# A minibinder against a MinC C-terminal domain protein

The target is the septum formation inhibitor MinC C-terminal domain-containing protein from Campylobacterales.

Target sequence: MKVKQYSVKVFEINIESQSSFLTFMDKNIIMLKHYLIYLRGEITPAIEEYLNKNDITYTTRLSLSDTKHQDLVLKQSDLKIIDEIVRSGQDIKVASDLLILNRVNSGAKLQVEGNLIITGVVDGMIFCNGDFMLVKTSSKAMIVFNGVEIDGSLLQNKFNKIIFNGDEIIVTPIAKEPKWA

Starting minibinder: GEERYSKKEFKERARELARRGEITQDQANLAIEAIDKTKGELTEEQFEFIIAYAIFKSRFFKKQ

In silico complex, binder last:
């Protein structure tokens, strides 16, 4: 038995409709033949016929221990701003970065997939999956960052920069307001 | 501060920071975009946090 190991670049495609998929494939077929194509969504008979006819190497299952993916994006900043108090009973869900220019009261919940900065004191619950946070919390706050609950005693009444560097979470207190120079 | 200033004034201040080389032009552009999304006048403290956002966001773009 012979064994070889090598790396292959993967192009992930989320199929939203048959027509849009086939149009995309026709425009990009020359480039896509150099990739392993990971298809998500419904593979119709027409899509299957297209893939076979053009000898496209594809899979519908790509399950590895690491689920991080790179997006092909012509990047614009995607940021939501809330400049009012976040009040008790509010449940705010944001898929982007979030900047809050006020306080977050006890009984409020934030669920943020992007980066988070809050200029006022946080007394509520925060769930954030971004690369960084900047927050000032009381002992009442609960913070979960990338699946890890942050010890609230370390954050009490100080602005803290909280970073996920790919391996670990680093909490750095900021002695003053952020300084750009 | 508690003093509030116009969004136009803070956008020009962000441009001036870039002209002096204290932030990059990309960081100034991010800050200006964020200022445009605010509803009213801003405090100097709020402006400092917007600049900090632009700086931190720019640093993490390299992970792409």
């Amino acid at each position: 038995m012979k064994v070889k190991q090598y790396s292959v670049k993967v192009f992930e495609i989320n199929i939203e409709s048959q027509s849009s998929f086939l149009t995309f494939m026709d425009k990009n077929i020359i480039m896509l033949k150099h990739y392993l194509i990971y298809l998500r969504g419904e593979i119709t008979p027409a899509i299957e016929e297209y893939l076979n006819k053009n000898d496209i190497t594809y899979t519908t299952r790509l399950s590895l221990s690491d689920t991080k993916h790179q997006d092909l994006v012509l990047k614009q900043s995607d940021l939501k701003i809330i400049d009012e108090i976040v009040r008790s009973g509010q449940d705010i869900k944001v898929a982007s970065d979030l900047l809050i220019l006020n306080r977050v009261n006890s009984g409020a919940k934030l669920q943020v997939e992007g980066n988070l900065i809050i200029t006022g004191v946080v007394d509520g619950m925060i769930f954030c999956n971004g690369d960084f946070m900047l927050v000032k919390t009381s002992s009442k706050a609960m913070i979960v960052f990338n699946g890890v609950e942050i010890d609230g005693s370390l954050l009490q009444n100080k602005f803290n920069k909280i970073i996920f560097n790919g391996d670990e979470i680093i909490v750095t207190p900021i002695a003053k307001e952020p300084k750009w120079a | 501060g508690e003093e509030r200033y116009s969004k136009k004034e803070f956008k020009e201040r962000a441009r001036e920071l870039a002209r002096r080389g204290e932030i990059t032009q990309d960081q100034a552009n991010l800050a200006i975009e964020a200022i445009d999304k605010t509803k009213g006048e801003l405090t100097e403290e709020q402006f400092e946090f917007i600049i900090a956002y632009a700086i931190f966001k720019s640093r993490f773009f390299k992970k792409q």

All structures and binding outcomes here were computed, not measured.

## Helix 3 and the target's strands

The first step made the swap F49I in the starting design, the current lead, and the complex was predicted to be about as tight as before. In the binder's helix 3, F49 had rested on target I117, T119, L134 and F159. The smaller isoleucine kept only T119 and F159 as the pose shifted, so the ring seemed dispensable. The swap was not kept.

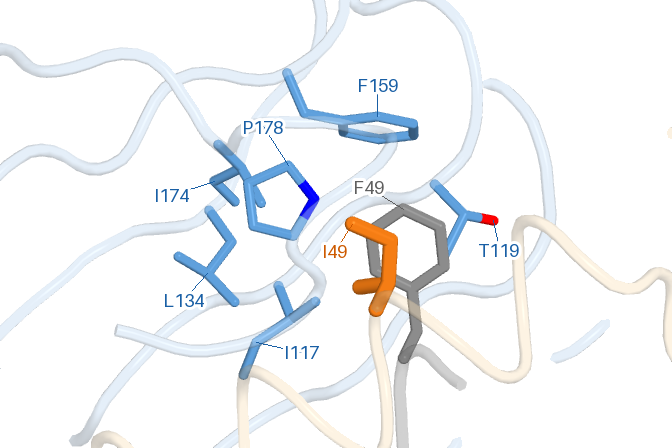
F49I near target I117, T119, L134 and F159, with the old side chain gray, the new one orange and target residues blue. Each close-up shows one of several predicted models, with close polar atoms joined by dashes; the text counts only contacts that most of the models share.

With I51P and K63R together, expected binding was far weaker than the current lead's. Both sit in helix 3, where I51 had leaned on target W180 and K63 had no stable partner. The variant could not be placed reliably. Proline may have disrupted the helix, though neither swap was tested alone.

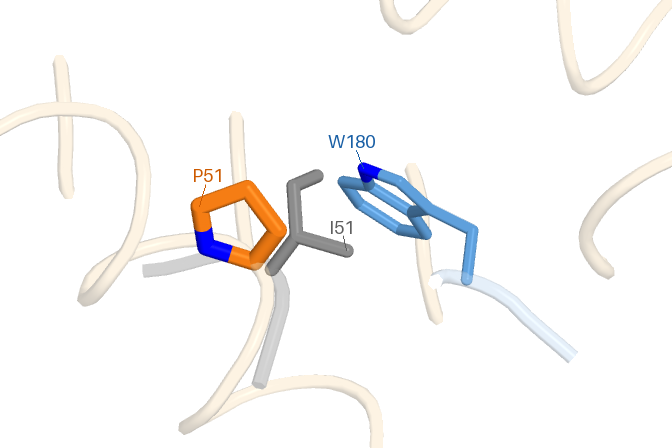
I51P beside target W180.

The next step, E45D, had no net effect on predicted binding. E45, early in helix 3, had made no lasting contact, and the shorter aspartate only grazed target K136, probably too little to matter.

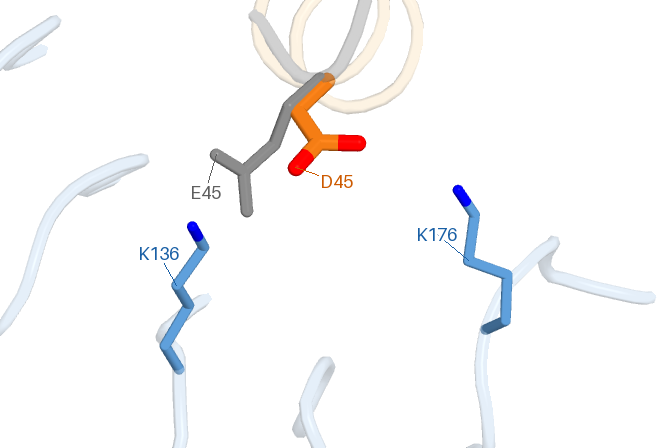
E45D near target K136 and K176, with the old binder overlaid on the new pose.

## Around target D97 and F132

Introduced into the current lead, Y53H loosened modelled binding. Y53, midway along helix 3, had packed against target L79, D97, I117 and F132 and hydrogen-bonded to D97. Histidine kept that bond but packed only against L79 and I117, suggesting that the larger ring's coverage mattered too.

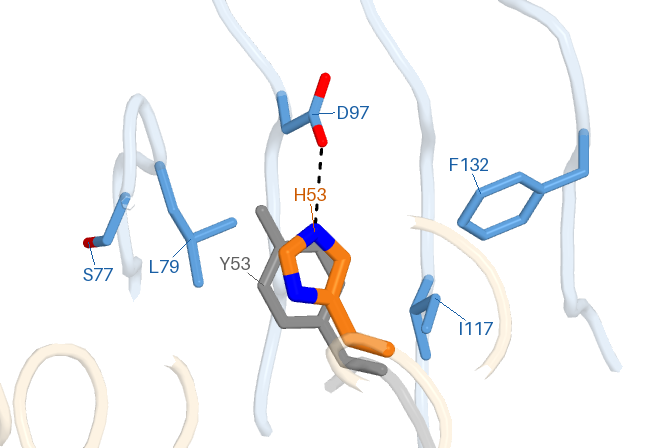
Y53H among target L79, D97, I117 and F132.

The pair Y53S and K63Y was predicted to hinder binding severely, and no dependable pose emerged. Serine is too short to fill the tyrosine's place, whereas binder K63 had no regular contact to lose. That pointed to position 53 without excluding a cost from K63Y.

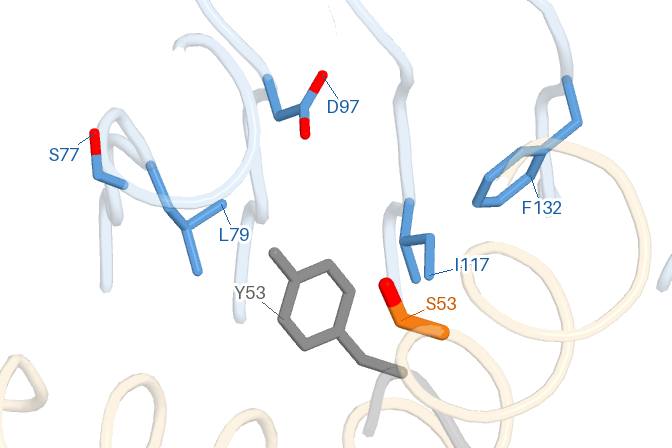
Y53S with target L79, D97, I117 and F132.

The complex bearing A34Q and K57H was predicted to be far looser than the current lead's, and its arrangement was uncertain. A34, in helix 2, had brushed target L79 and I81, while K57, in helix 3, had formed a salt bridge with target D97. Glutamine might have crowded the interface, and the shorter, mostly neutral histidine is a poor substitute for lysine. Their effects could not be separated.

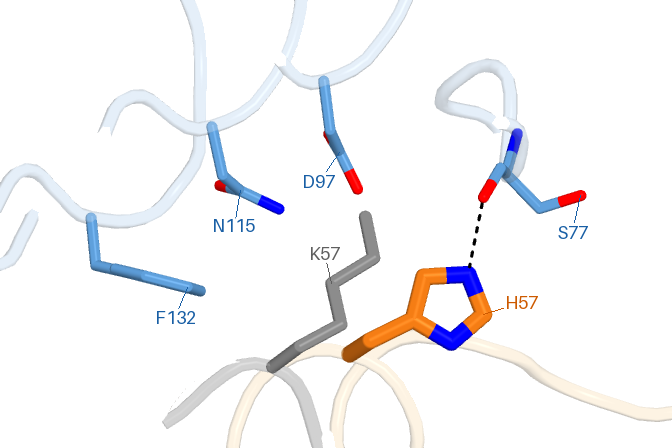
K57H near target S77, D97, N115 and F132.

For F49I combined with F56Y, expected binding was on par with the current lead's. I49 again kept only target T119 and F159. Further along helix 3, Y56 lay against target F132, L134 and K161 just as F56 had, and binder K57 gained contact with F132. The added hydroxyl appeared tolerated, but the pair was not kept.

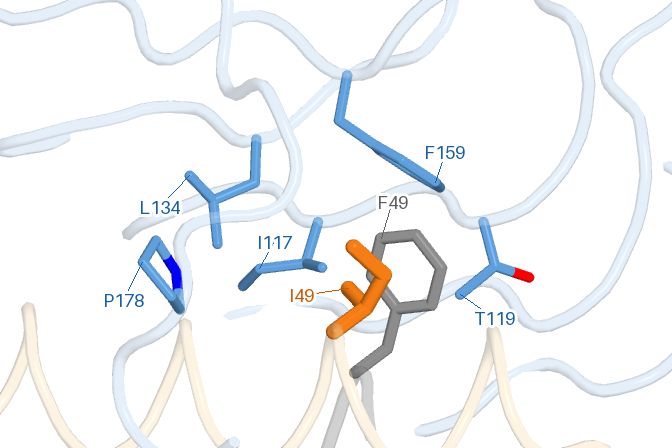
F49I beside target I117, T119, L134 and F159.

Changing the binder by Y53E and K63D greatly impaired predicted binding and left no trustworthy pose. Glutamate replaced the ring beside target D97 with a like charge, which would plausibly be repelled. Position 63 had lacked a steady contact, so any part played by its charge reversal was unexplained.

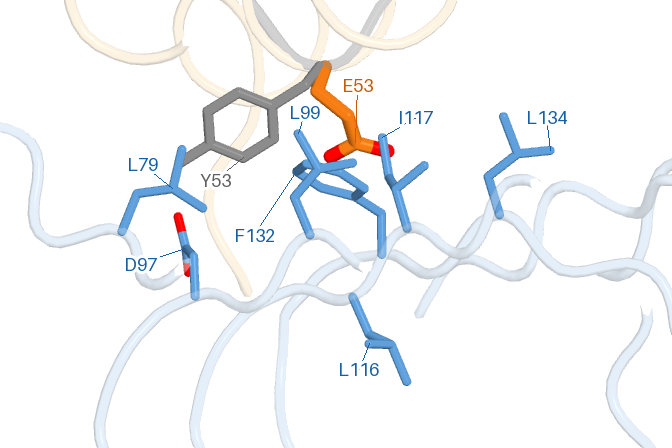
Y53E near target L79, D97, I117 and F132, with the variant overlaid on the earlier design's pose.

## The binder's loops and the middle of helix 3

The swap E22M preserved modelled binding. E22, in the loop after helix 1, had touched target W180, while methionine found no stable partner. That contact apparently contributed little.

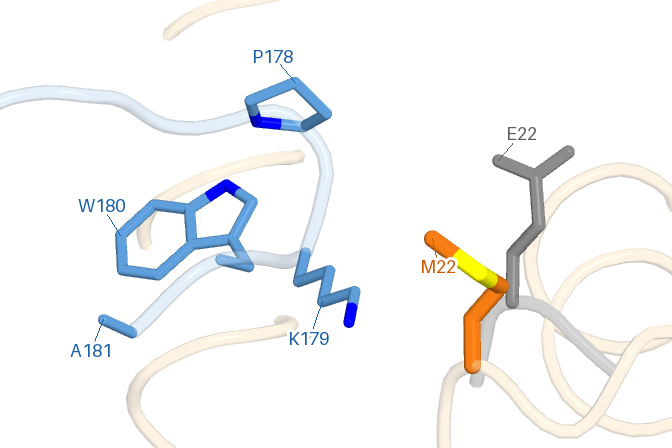
E22M near target P178, K179, W180 and A181.

Together, F49P and Q64E were predicted to be roughly neutral. The pose shifted, and P49 met target L101, T119 and W180, giving up I117, L134 and F159. At the binder's tip, E64 lost the glutamine's faint contact with target K75. Binder K37 and Q46 lost hydrogen bonds to the target backbone, and binder L17 left W180. New packing of binder K37 on target L79 and binder A52 on W180 may have compensated.

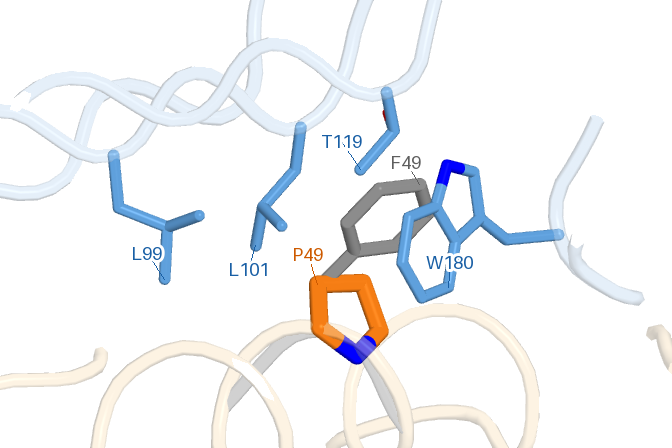
F49P near target L99, L101, T119 and W180, with the old binder overlaid on the new pose.

With Y53E alone, the modelled complex was looser than the current lead's. The binder took a different pose in which E53 had no consistent contact, as might follow from putting an acid beside target D97 and its hydrophobic neighbours. The loss was milder than with K63D included, hinting that the second swap had added harm.

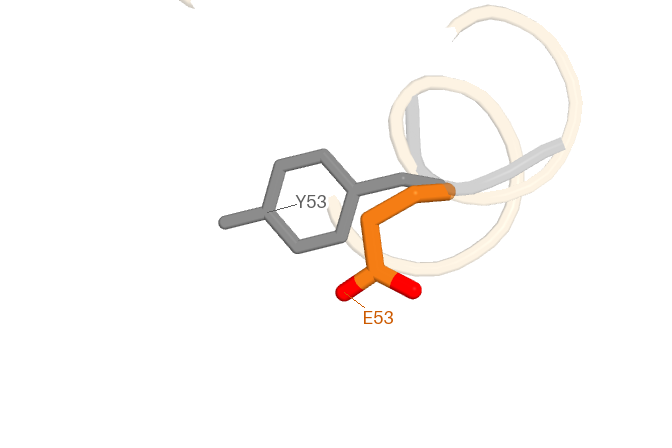
Y53E, with the old binder overlaid on the new pose and no target residue near enough to draw.

For K57L, expected binding was far weaker, and the binder could not be positioned with confidence. Leucine cannot form the salt bridge that K57 had made with target D97. This single swap suggested that the charge pair was an anchor, and that K57H could have sufficed for the earlier loss.

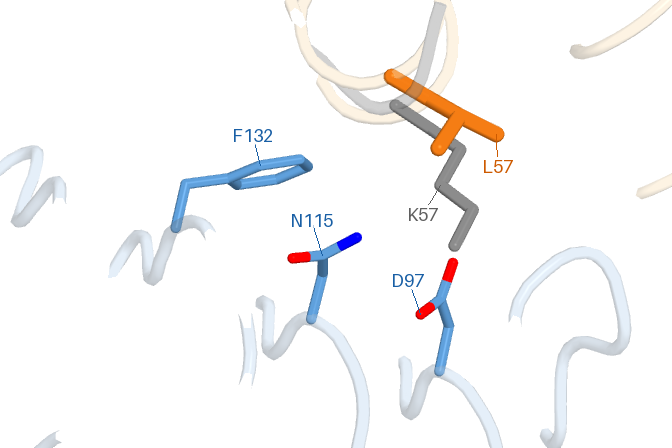
K57L beside target D97, N115 and F132.

Another step introduced Y53D, which impaired predicted binding. As with glutamate, the binder adopted a different pose and the acid made no lasting contact. The tyrosine's packing and its hydrogen bond to target D97 were both gone.

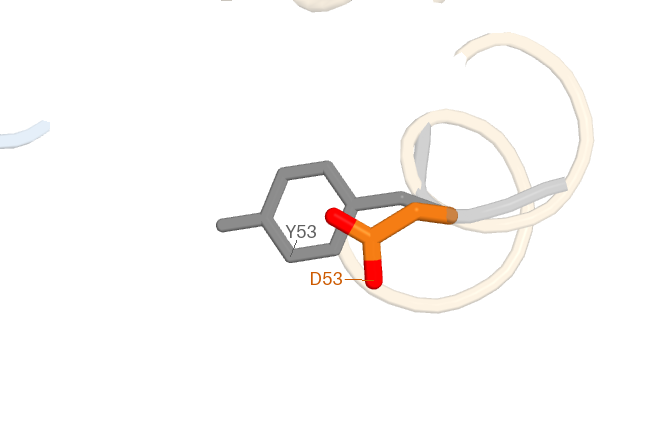
Y53D, with the old binder overlaid on the new pose and no target residue within drawing range.

## From target F132 to the C-terminal tail

Introduced into the current lead, F56L tightened modelled binding greatly. F56 had lain against target F132, L134 and K161, whereas leucine, in a shifted pose, met F132 and the terminal A181. The contacts alone did not explain the gain, but a smaller hydrophobic side chain may have let helix 3 seat better than either aromatic ring did. This variant became the current lead.

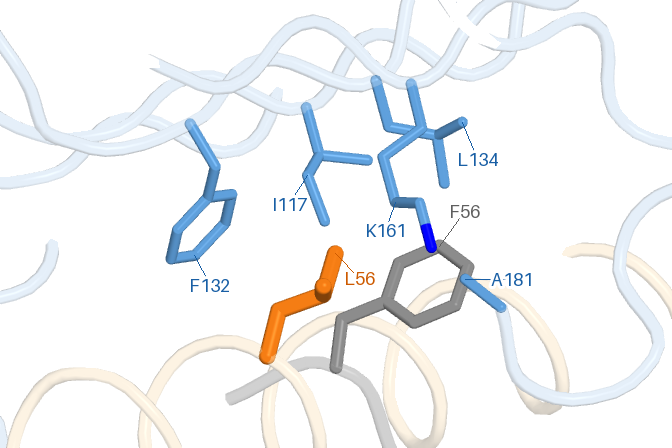
F56L among target I117, F132, L134, K161 and A181.

On that background, E48L was predicted to be neutral. E48, in helix 3, had only skimmed target P178, K179 and W180, and leucine packed against A181. As the pose shifted, binder A52 gained target W180, but binder L17 lost it and binder L56 lost A181. These exchanges may have cancelled out, and the current lead stayed unchanged.

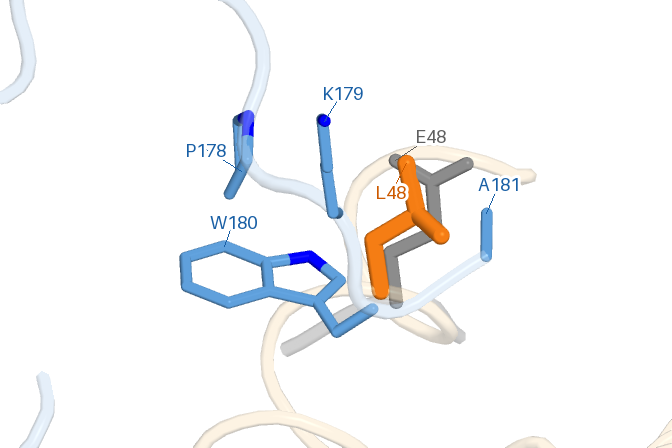
E48L beside target P178, K179, W180 and A181.

The complex bearing both E48L and A52N was predicted to be tighter than the current lead's. The pose shifted again, and L48 now nestled against target F159, I174 and P178. A helical turn away, A52 had lightly touched target I117, L134, W180 and A181, whereas N52 packed on I174.

Binder E45 gained a salt bridge to target K136 and contact with F159, and binder T38 moved from target I81 to L101. Binder F49 and I51 lost target P178 and W180, respectively. Since E48L alone had been neutral, A52N appeared necessary, perhaps to favor a pose in which leucine could reach a hydrophobic patch. Whether it would help alone was untested. Both swaps were carried forward.

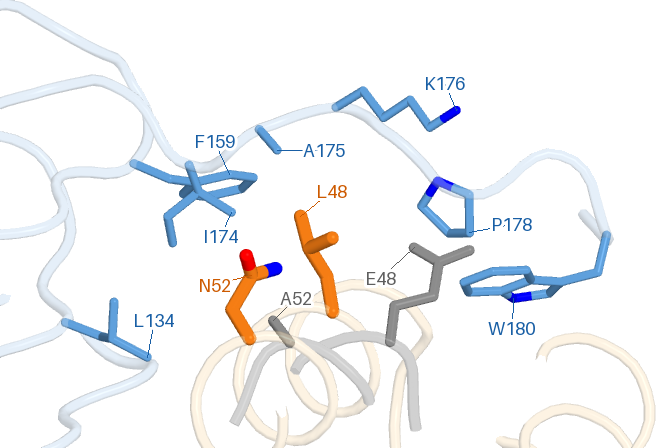
E48L and A52N near target L134, F159, I174, P178 and W180.

For Y53I, expected binding was far weaker than the current lead's, with no reliable pose. Y53 had still covered target L79, I117 and F132 and hydrogen-bonded to D97. Isoleucine lacks both ring and hydroxyl, so hydrophobicity alone seemed insufficient. The swap was dropped.

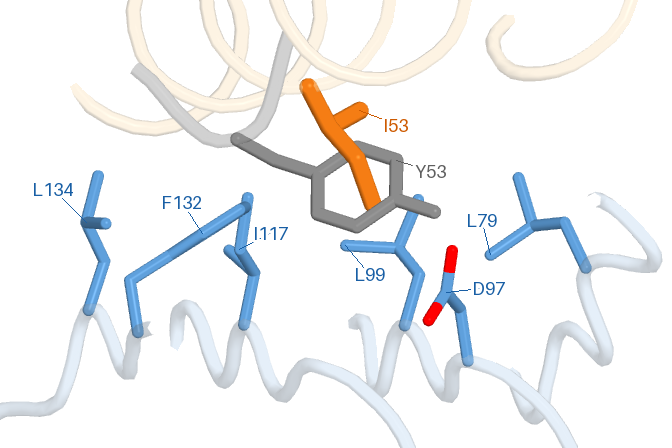
Y53I among target L79, D97, L99, I117, F132 and L134.

## The resulting complex

The best design overall carried E48L, A52N and F56L. It was predicted to bind far better than the start, with a confidently modelled interface.

Its sequence: GEERYSKKEFKERARELARRGEITQDQANLAIEAIDKTKGELTEEQFLFIINYAILKSRFFKKQ

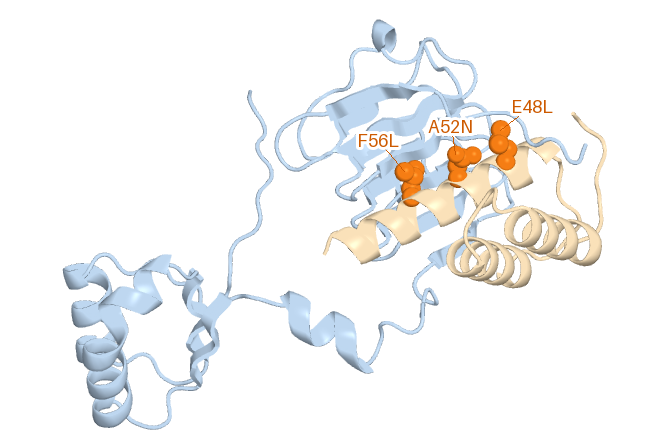
The whole final complex, with the target pale blue, the binder pale orange and the side chains that differ from the start as orange spheres.

## What the target wants from a binder

The predictions favored a helix laid across the target's hydrophobic strands and anchored at target D97. Binder position 53 wanted tyrosine, packing on target L79, I117 and F132 while hydrogen-bonding to D97. Position 57 wanted lysine's positive charge for the same aspartate.

At binder position 56, leucine was favored over an aromatic ring, and it ended up against target F132, L134 and K161. Binder L48 and N52 were favored as a pair, reaching target I174 and its surroundings. Binder F49 packed broadly but tolerated replacement, and the swaps at 22 and 45 made little difference in the starting design.

The predictions argued against acidic, small or aliphatic residues at binder position 53, and even histidine fell short there. They also disfavored removing the charge at 57. Proline at 51 and glutamine at 34 remained suspect, though each was seen only alongside another swap.